# Fitting a helical minibinder to shikimate kinase

This site on bacterial shikimate kinase mixes chemistries: nonpolar side chains lie among hydroxyl groups and charged residues, most of them acidic. A binder has to cover the greasy parts while compensating any polar group it takes away from water. All structures and binding effects here are computed predictions, not measurements.

The target sequence: MSSDHVISLIGFPGSGKSTVGVLLAKRLGLEFIDTDLLIQTREHATLAEIIAASDHHNLRRIEEQVLLDMPIGPSVISTGGSVVYSPTAMERLKKVSTVVYLRATYVTVEYRISLAPDRGIASGADETLADIYSERIPLYEQYADITVDVDNTPAETLAGQITALVDAQ

The starting binder, 66 residues long: SLTYREILDRLFLRLVPLRQRAKKAGRPRLAEAIEKVVKAVVEAFRIVIEEEAEEKATGEEPEDEQ

Co-folded model of the target and the binder:
Amino acid sequence: MSSDHVISLIGFPGSGKSTVGVLLAKRLGLEFIDTDLLIQTREHATLAEIIAASDHHNLRRIEEQVLLDMPIGPSVISTGGSVVYSPTAMERLKKVSTVVYLRATYVTVEYRISLAPDRGIASGADETLADIYSERIPLYEQYADITVDVDNTPAETLAGQITALVDAQ
Amino acid sequence: SLTYREILDRLFLRLVPLRQRAKKAGRPRLAEAIEKVVKAVVEAFRIVIEEEAEEKATGEEPEDEQ
């Protein structure tokens, strides 16, 4: 039977939001929405091109507008890693969805980022990955309705865990 | 009780802002000393994660990935 849940995935870049999100959507018979793709489609540019034409603060502003403007029905929504900097966007997501935090340790995200060409993660020249991680984790914890630990856990297992937790709500 | 992973994660999350505070206060020697502690915590964290993965898979040779 098809689900009518709305599930928003938050977490640091490299936490597996898109991979887990696709598997979760498949499991629940839901639409999968990647907000990075919505931003790129709306702006007619990649995230890297948007940052290059301006800065990462402008990208955050565009991300906020996309999240405030997008229609939301039954779906799994994979958000950008910096969405938690917008209280307004997060308040909307909390109102219309179950917010699931994919919690990854620093060493897990450091490793995964080193393996992927992720052009939109690094911010300011004087901020390290550790700095960004330490700043964002409390925000993910603040907004999460549900938290799952992703370290050493296959994405299909995570999708099953999230299904069980969301159904228990 | 908290696991090694949970304790190391909490230390990391406290130490990094402390280093930033020292930098902003114009205390570069202190910031550098704290950075050494951060690096040690990350190394311990990496070892814990790797050994947990190895124990789950085989319970032998923690350096082996398979």
């Amino acid at each position: 039977m098809s689900s009518d849940h709305v599930i928003s995935l938050i977490g640091f870049p490299g936490s597996g939001k898109s991979t887990v999100g696709v598997l979760l959507a498949k499991r629940l018979g839901l639409e999968f929405i990647d907000t990075d793709l919505l931003i790129q489609t709306r702006e007619h540019a990649t995230l890297a091109e948007i940052i290059a034409a301006s800065d990462h603060h402008n990208l955050r502003r565009i991300e906020e507008q996309v999240l405030l403007d997008m229609p939301i029905g039954p779906s799994v929504i994979s958000t950008g890693g910096s969405v938690v900097y917008s209280p307004t966007a997060m308040e909307r997501l909390k109102k219309v969805s179950t917010v699931v935090y994919l919690r990854a340790t620093y060493v897990t995200v450091e490793y995964r980022i080193s393996l992927a060409p992720d052009r939109g993660i690094a911010s300011g020249a004087d901020e390290t990955l550790a700095d960004i991680y330490s700043e964002r984790i409390p925000l993910y914890e603040q907004y999460a309705d549900i938290t799952v630990d992703v370290d050493n856990t296959p994405a299909e297992t995570l999708a099953g865990q999230i299904t069980a937790l969301v159904d228990a709500q | 009780s908290l696991t090694y992973r949970e304790i190391l994660d909490r230390l990391f999350l406290r130490l990094v802002p402390l280093r930033q505070r020292a930098k902003k206060a114009g205390r570069p020697r202190l910031a550098e000393a704290i950075e050494k502690v951060v690096k040690a915590v990350v190394e311990a964290f990496r070892i814990v994660i790797e050994e947990e993965a190895e124990e789950k898979a085989t319970g032998e040779e923690p350096e082996d990935e398979q």

The binder's first helix lies mainly along target residues A130 to I137, and its second crosses T105 to V107. Each variant is made from, and compared with, the best design so far, called the parent sequence.

## V42A

Binder residue V42, on the second helix, rests against the target's Y106. The predicted binding call for V42A is a loss. The variant has no reliable modelled pose, though alanine may simply be too short to cover the tyrosine ring. Valine stays.

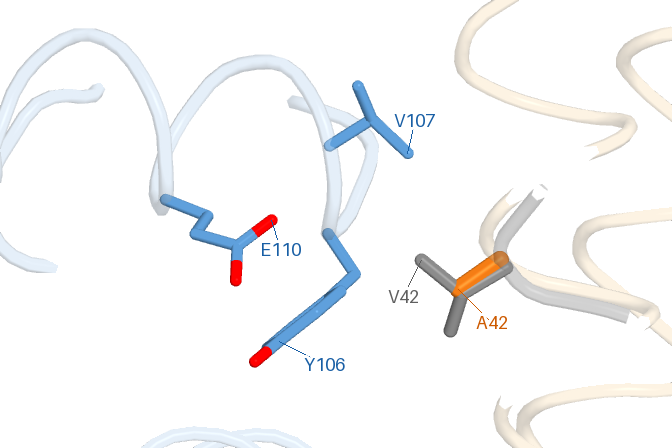
V42A beside target Y106, V107 and E110, with the old side chain gray, the new one orange and target residues blue. Dashes in these pictures mark polar contacts in a single prediction; a bond that most other predictions lack is treated as absent in the text.

## L13W, F45S and K56L

The binder's L13, on the first helix, contacts target Y133, S134 and I137. On the second, F45 covers target T105 and V107, and K56 hydrogen-bonds to the backbone of N152. Together, these mutations make for a worse predicted binder and are dropped. The complex is too uncertain to interpret, and no single mutation can be blamed.

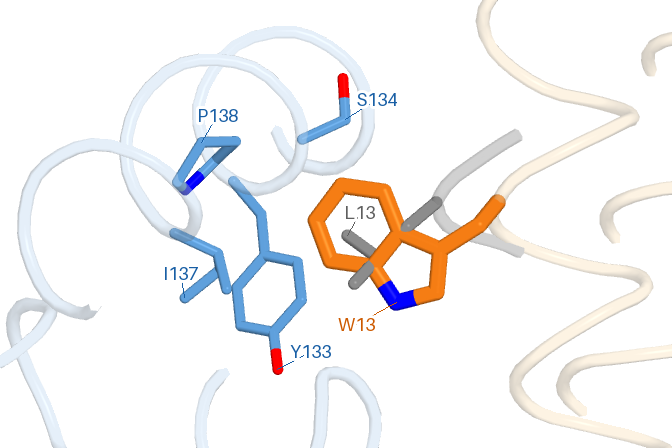
L13W beside target Y133, S134, I137 and P138.

## R46E

On the binder's second helix, R46 leans on target V107 and forms a salt bridge with E110. In the prediction, R46E seems to bind less strongly than the parent sequence. No dependable pose emerges, but reversing the charge could turn attraction to E110 into repulsion. Arginine is kept.

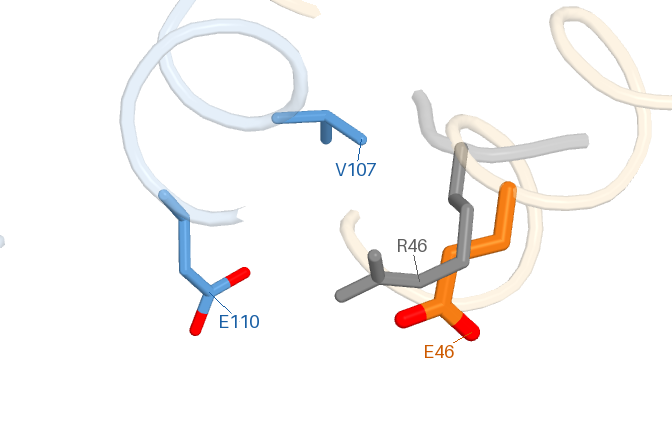
R46E with target V107 and E110.

## F45S

Here serine alone replaces the binder's F45, whose ring lies over target T105 and V107. F45S is predicted to render the binder far more potent at binding, and it enters the parent sequence.

Serine only grazes V107, but binder D9 now meets T105 and hydrogen-bonds to the backbone of target Y106. Removing the ring may let the helices settle better, even though binder E6 approaches the like-charged target D149. The earlier triple's loss therefore probably came from L13W, K56L or both.

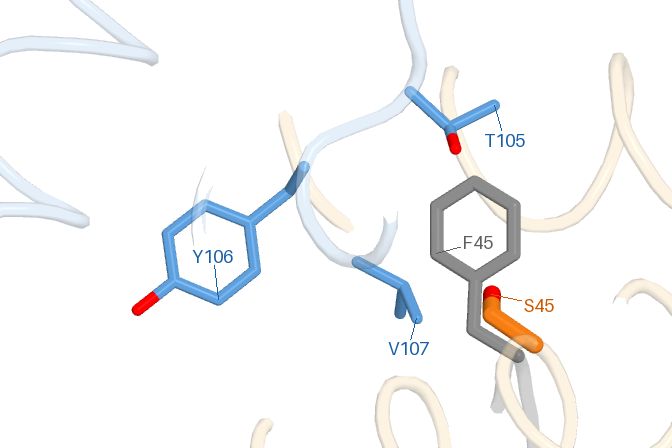
F45S with target T105, Y106 and V107.

## R5N, V16L and R19Q

Along the binder's first helix, R5 and R19 form salt bridges with target D151 and D131 respectively, while V16 sits against A130 and S134. The computed call is a large loss, so the parent sequence stands. The binder cannot be placed reliably. Lost charge pairing and crowding by leucine are both plausible causes.

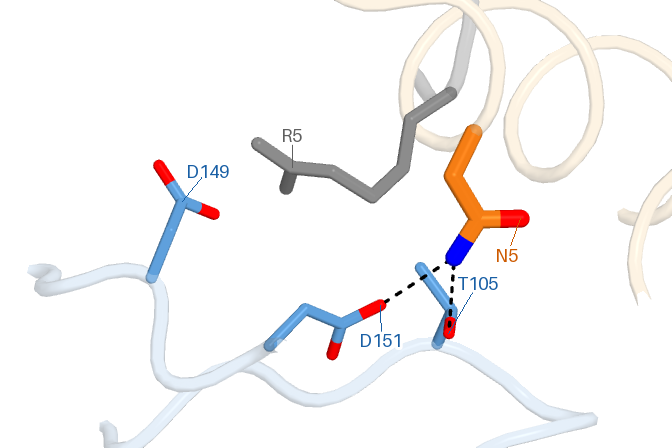
R5N near target T105, D149 and D151.

## D9L

The binder's D9, on the first helix, touches target T105 and Y133 and hydrogen-bonds to Y133 and the Y106 backbone. D9L makes for a better predicted binder and is carried forward.

Leucine only brushes target R103, Y133 and E141. Elsewhere, binder R10 gains a salt bridge with E141 while nearing the positive R103, binder I49 reaches T105, and the E6 repulsion disappears. Binder L13 loses Y133, and P17 loses S134. The benefit may come from this rearrangement, or from no longer stripping water off an aspartate.

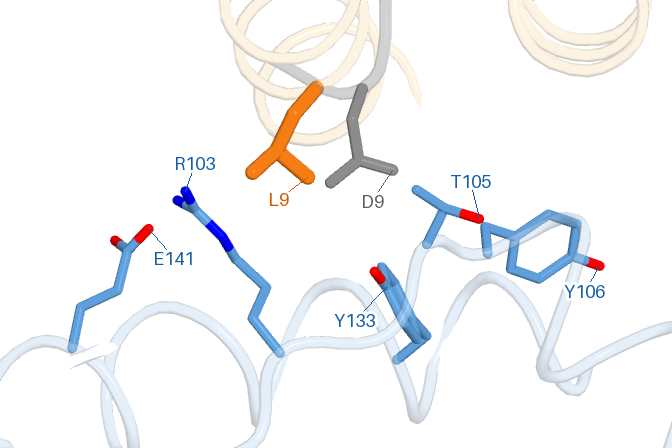
D9L among target R103, T105, Y106, Y133 and E141.

## Q20K, S45E and I49L

The binder's first-helix Q20 rests on target D131. On the second helix, S45 skims V107, while I49 contacts T105 and D151 and makes a backbone hydrogen bond with N152. This variant is predicted to bind more strongly and becomes the parent sequence.

K20 forms a salt bridge with target E127, L49 adds contact with V107, and binder L9 reaches I137. E45 lies against T105 and V107 and hydrogen-bonds to the backbone of Y106 and V107. Those residues begin a target helix, where free amide groups typically welcome a carboxylate, although this variant cannot assign credit to any one mutation.

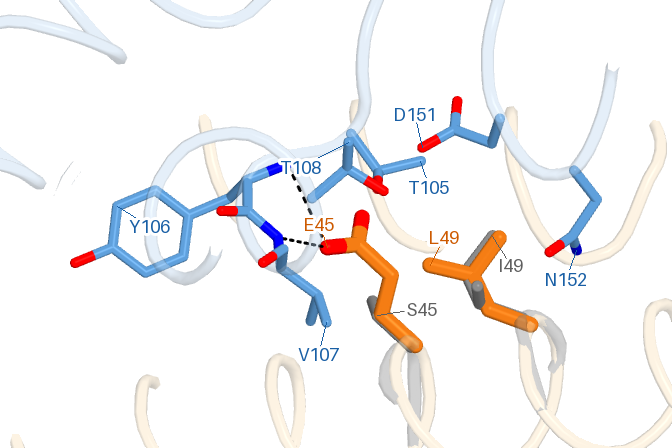
I49L and S45E with target T105, Y106, V107, T108, D151 and N152.

## L9F

The binder's L9 now sits against target I137. L9F is expected to leave binding about equally strong. The ring reaches R103 and Y133 as well as I137, while binder R5 picks up T105 and L13 regains Y133. The extra contact brings no evident benefit, suggesting that either nonpolar residue will serve. Leucine stays.

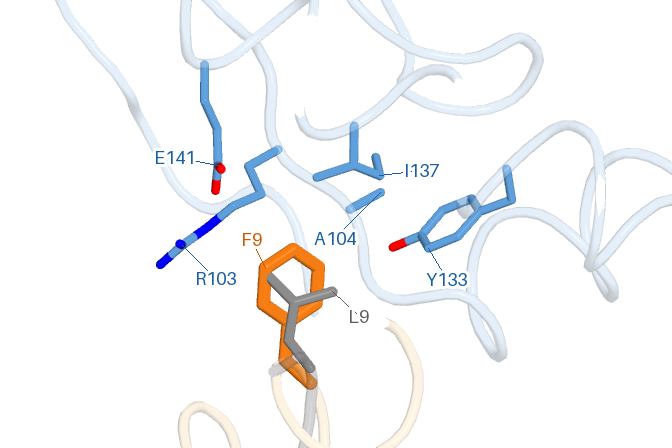
L9F among target R103, A104, Y133, I137 and E141.

## L49D

Binder L49 nestles against target T105, V107 and D151. The predicted call for L49D is a large loss, and it is discarded. Aspartate keeps the backbone bond to N152 and hydrogen-bonds to T105, but puts a negative charge beside D151. Repulsion and lost nonpolar packing probably outweigh the new bond.

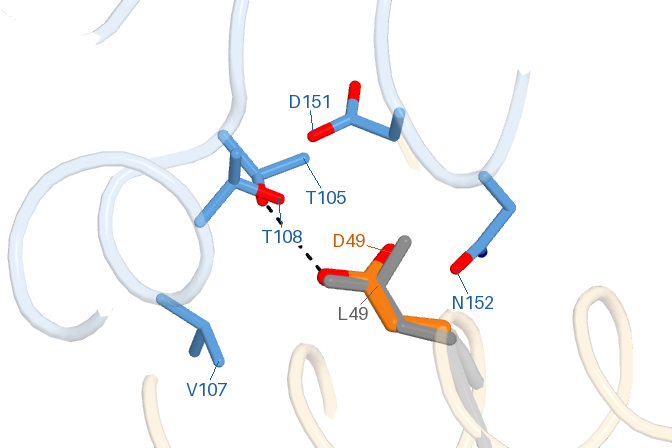
L49D with target T105, V107, T108, D151 and N152.

## R5H

The binder's R5 lies along target D151 and forms a salt bridge with it. R5H makes for an essentially unchanged binder in the prediction and is not adopted. Histidine just skims T105. Binder E45 also loses its hydrogen bonds to the target backbone, and K56 its bond to T153, so the contacts do not explain the even result.

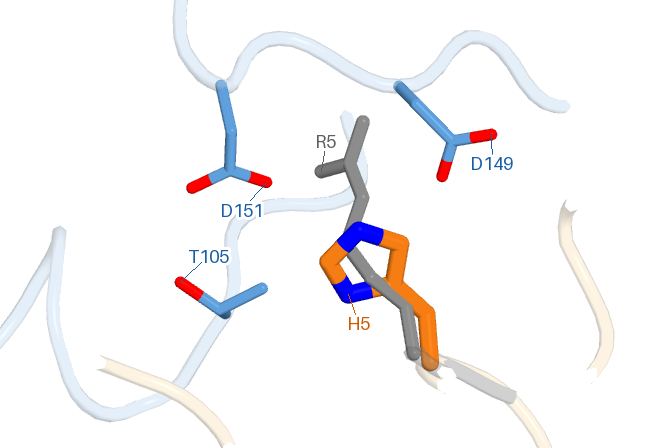
R5H near target T105, D149 and D151.

## A53Y

On the binder's second helix, A53 makes only glancing contact with target N152. The modelled A53Y variant seems to bind about as strongly as the parent sequence. Tyrosine lies more fully against N152, but covering a polar loop residue may be worth little. Alanine remains.

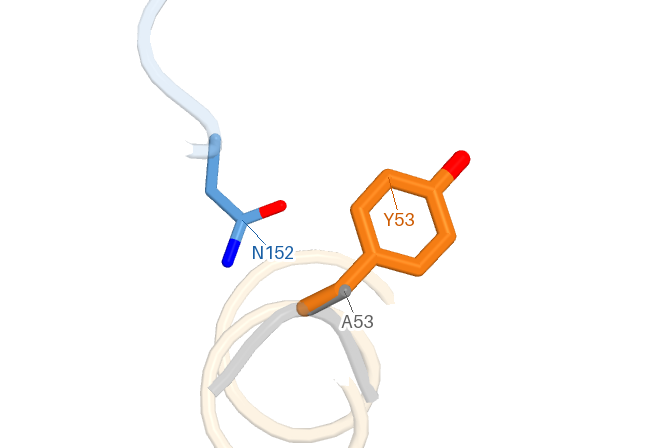
A53Y beside target N152.

## E45N

Binder E45 contacts target T105 and V107 and bonds to the backbone of Y106 and V107. E45N is predicted to weaken binding, so glutamate is retained. Asparagine keeps only the V107 contact, while binder V16 gains D131. The shorter, neutral side chain probably suits the start of the target helix less well.

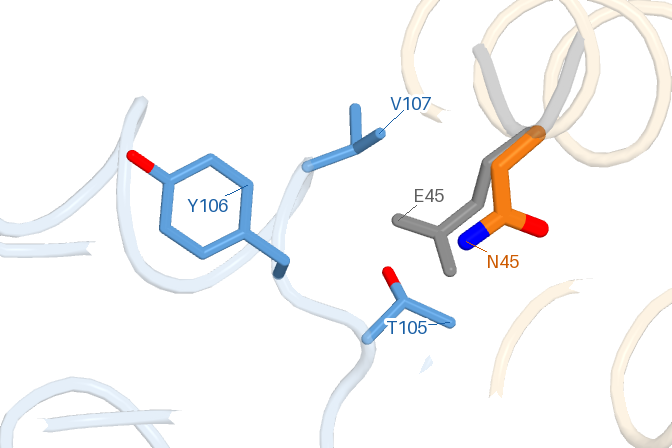
E45N with target T105, Y106 and V107.

## L13F

The binder's L13 fits against target S134 and I137. The computed call for L13F is a large loss, and leucine stays. There is no trustworthy pose to inspect, but an aromatic ring may be too bulky here, which would also fit the loss in the variant containing L13W.

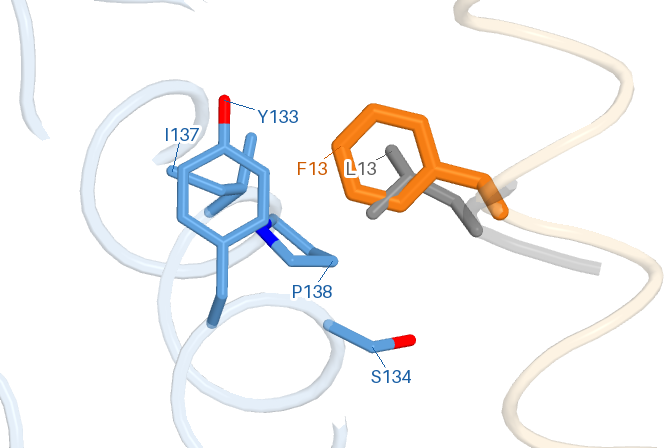
L13F beside target Y133, S134, I137 and P138.

## R10K, V16A and V42A

Binder R10 pairs with target E141 near R103, V16 touches A130 and S134, and V42 touches Y106. Shortening all three makes for a far worse predicted binder, which is set aside.

K10 has no lasting contact, A16 keeps only A130, and A42 scarcely reaches Y106 and V107. Binder E6 also loses a salt bridge with target R103. The interface appears to loosen in several places, but only V42A has been shown to be unfavorable alone.

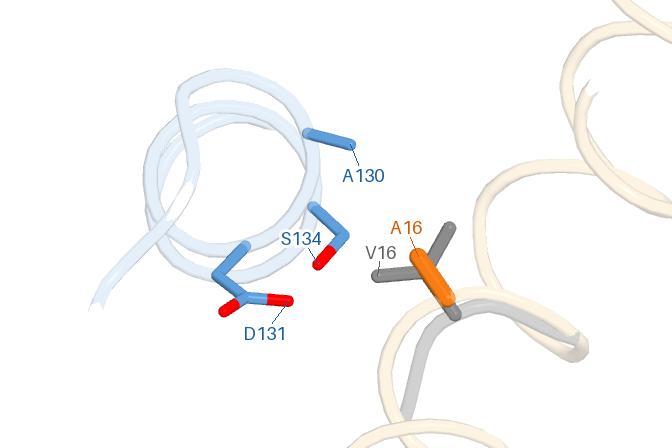
V16A with target A130, D131 and S134.

## F12I, K20Q and E45L

The binder's first-helix F12 spans target Y106, A130 and Y133, K20 pairs with E127, and E45 bonds to the Y106 and V107 backbone. The variant is predicted to bind far less strongly than the parent sequence, which stands. Its placement is uncertain. Losing the ring, the positive charge or the carboxylate could each contribute.

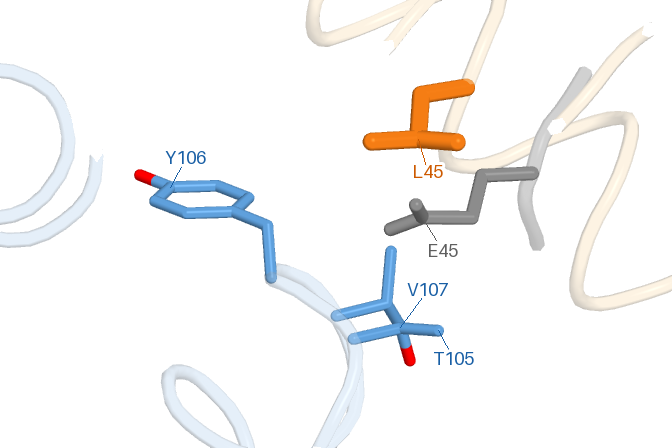
E45L with target T105, Y106 and V107.

## K20R

Binder K20 forms a salt bridge with target E127. By prediction, K20R leaves the binder about equally potent at binding. Arginine makes only light contact with E127 and D131, suggesting that this particular bridge is dispensable. Lysine is kept.

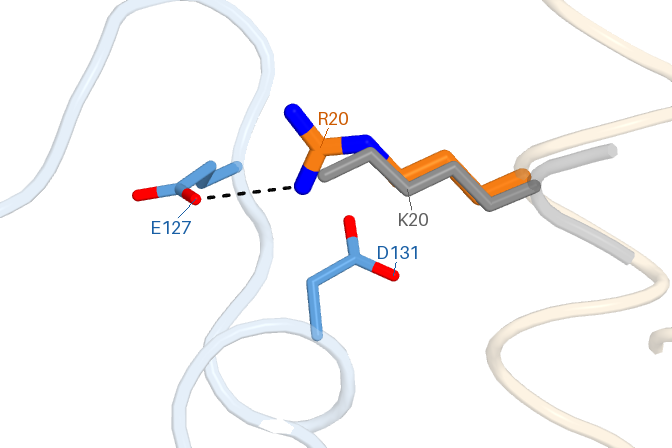
K20R near target E127 and D131.

## P28E

P28, on the binder's second helix, has no persistent contact with the target. The predicted call for P28E is no real change. Glutamate finds no partner either, as expected away from the interface, and proline stays.

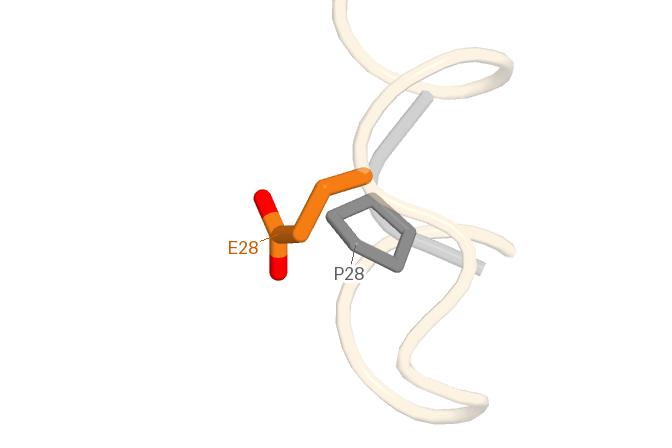
P28E, with no target residue close enough to draw.

## L49I

Binder L49 touches target T105, V107 and D151. Returning it to isoleucine makes for much the same predicted binder, so leucine remains. Isoleucine loses V107 but keeps the other contacts and the backbone bond to N152. I49L therefore probably contributed little when it arrived with Q20K and S45E.

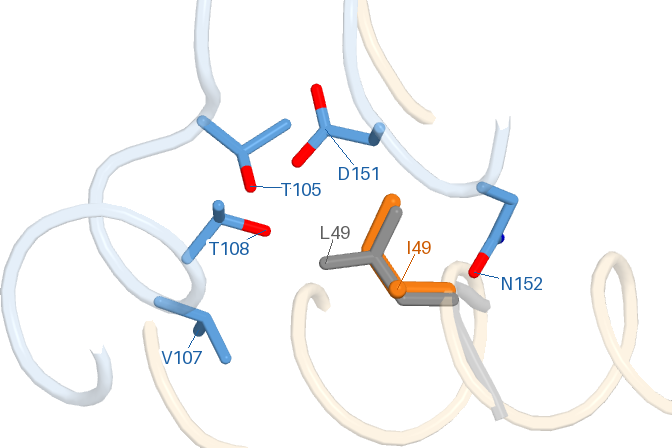
L49I with target T105, V107, T108, D151 and N152.

## The resulting design

The best design carries D9L, Q20K, F45E (by way of serine) and I49L. It is predicted to bind far better than the start, and its interface is modelled with confidence.

Its sequence: SLTYREILLRLFLRLVPLRKRAKKAGRPRLAEAIEKVVKAVVEAERIVLEEEAEEKATGEEPEDEQ

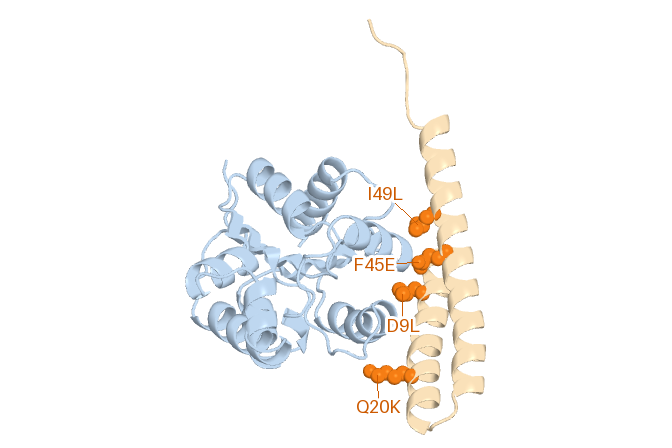
The final complex, with the target pale blue, the binder pale orange and side chains that differ from the start as orange spheres.

## What this target wants

The predictions favor a fitted nonpolar core, with binder F12, L13, V16 and V42 covering target Y106 and the helix from A130 to I137. Leucine is preferred over an aromatic ring at 13, and valine over alanine at 42. Support for F12 and V16 comes only from their contacts and from combined mutations. Position 9 favors leucine or phenylalanine over aspartate.

Near target T105 to V107, the predictions favor leucine or isoleucine at binder position 49 and a polar residue at 45, where glutamate can reach the backbone. Phenylalanine at 45 and aspartate at 49 are both choices to avoid.

Around the core, binder R5, R10, R19 and K20 pair with target acids, although positions 5 and 20 tolerate histidine and arginine respectively. Negative charge needs precise placement: it is predicted to help at 45, facing backbone amides, and to hurt at 46 or 49, near the target's own carboxylates.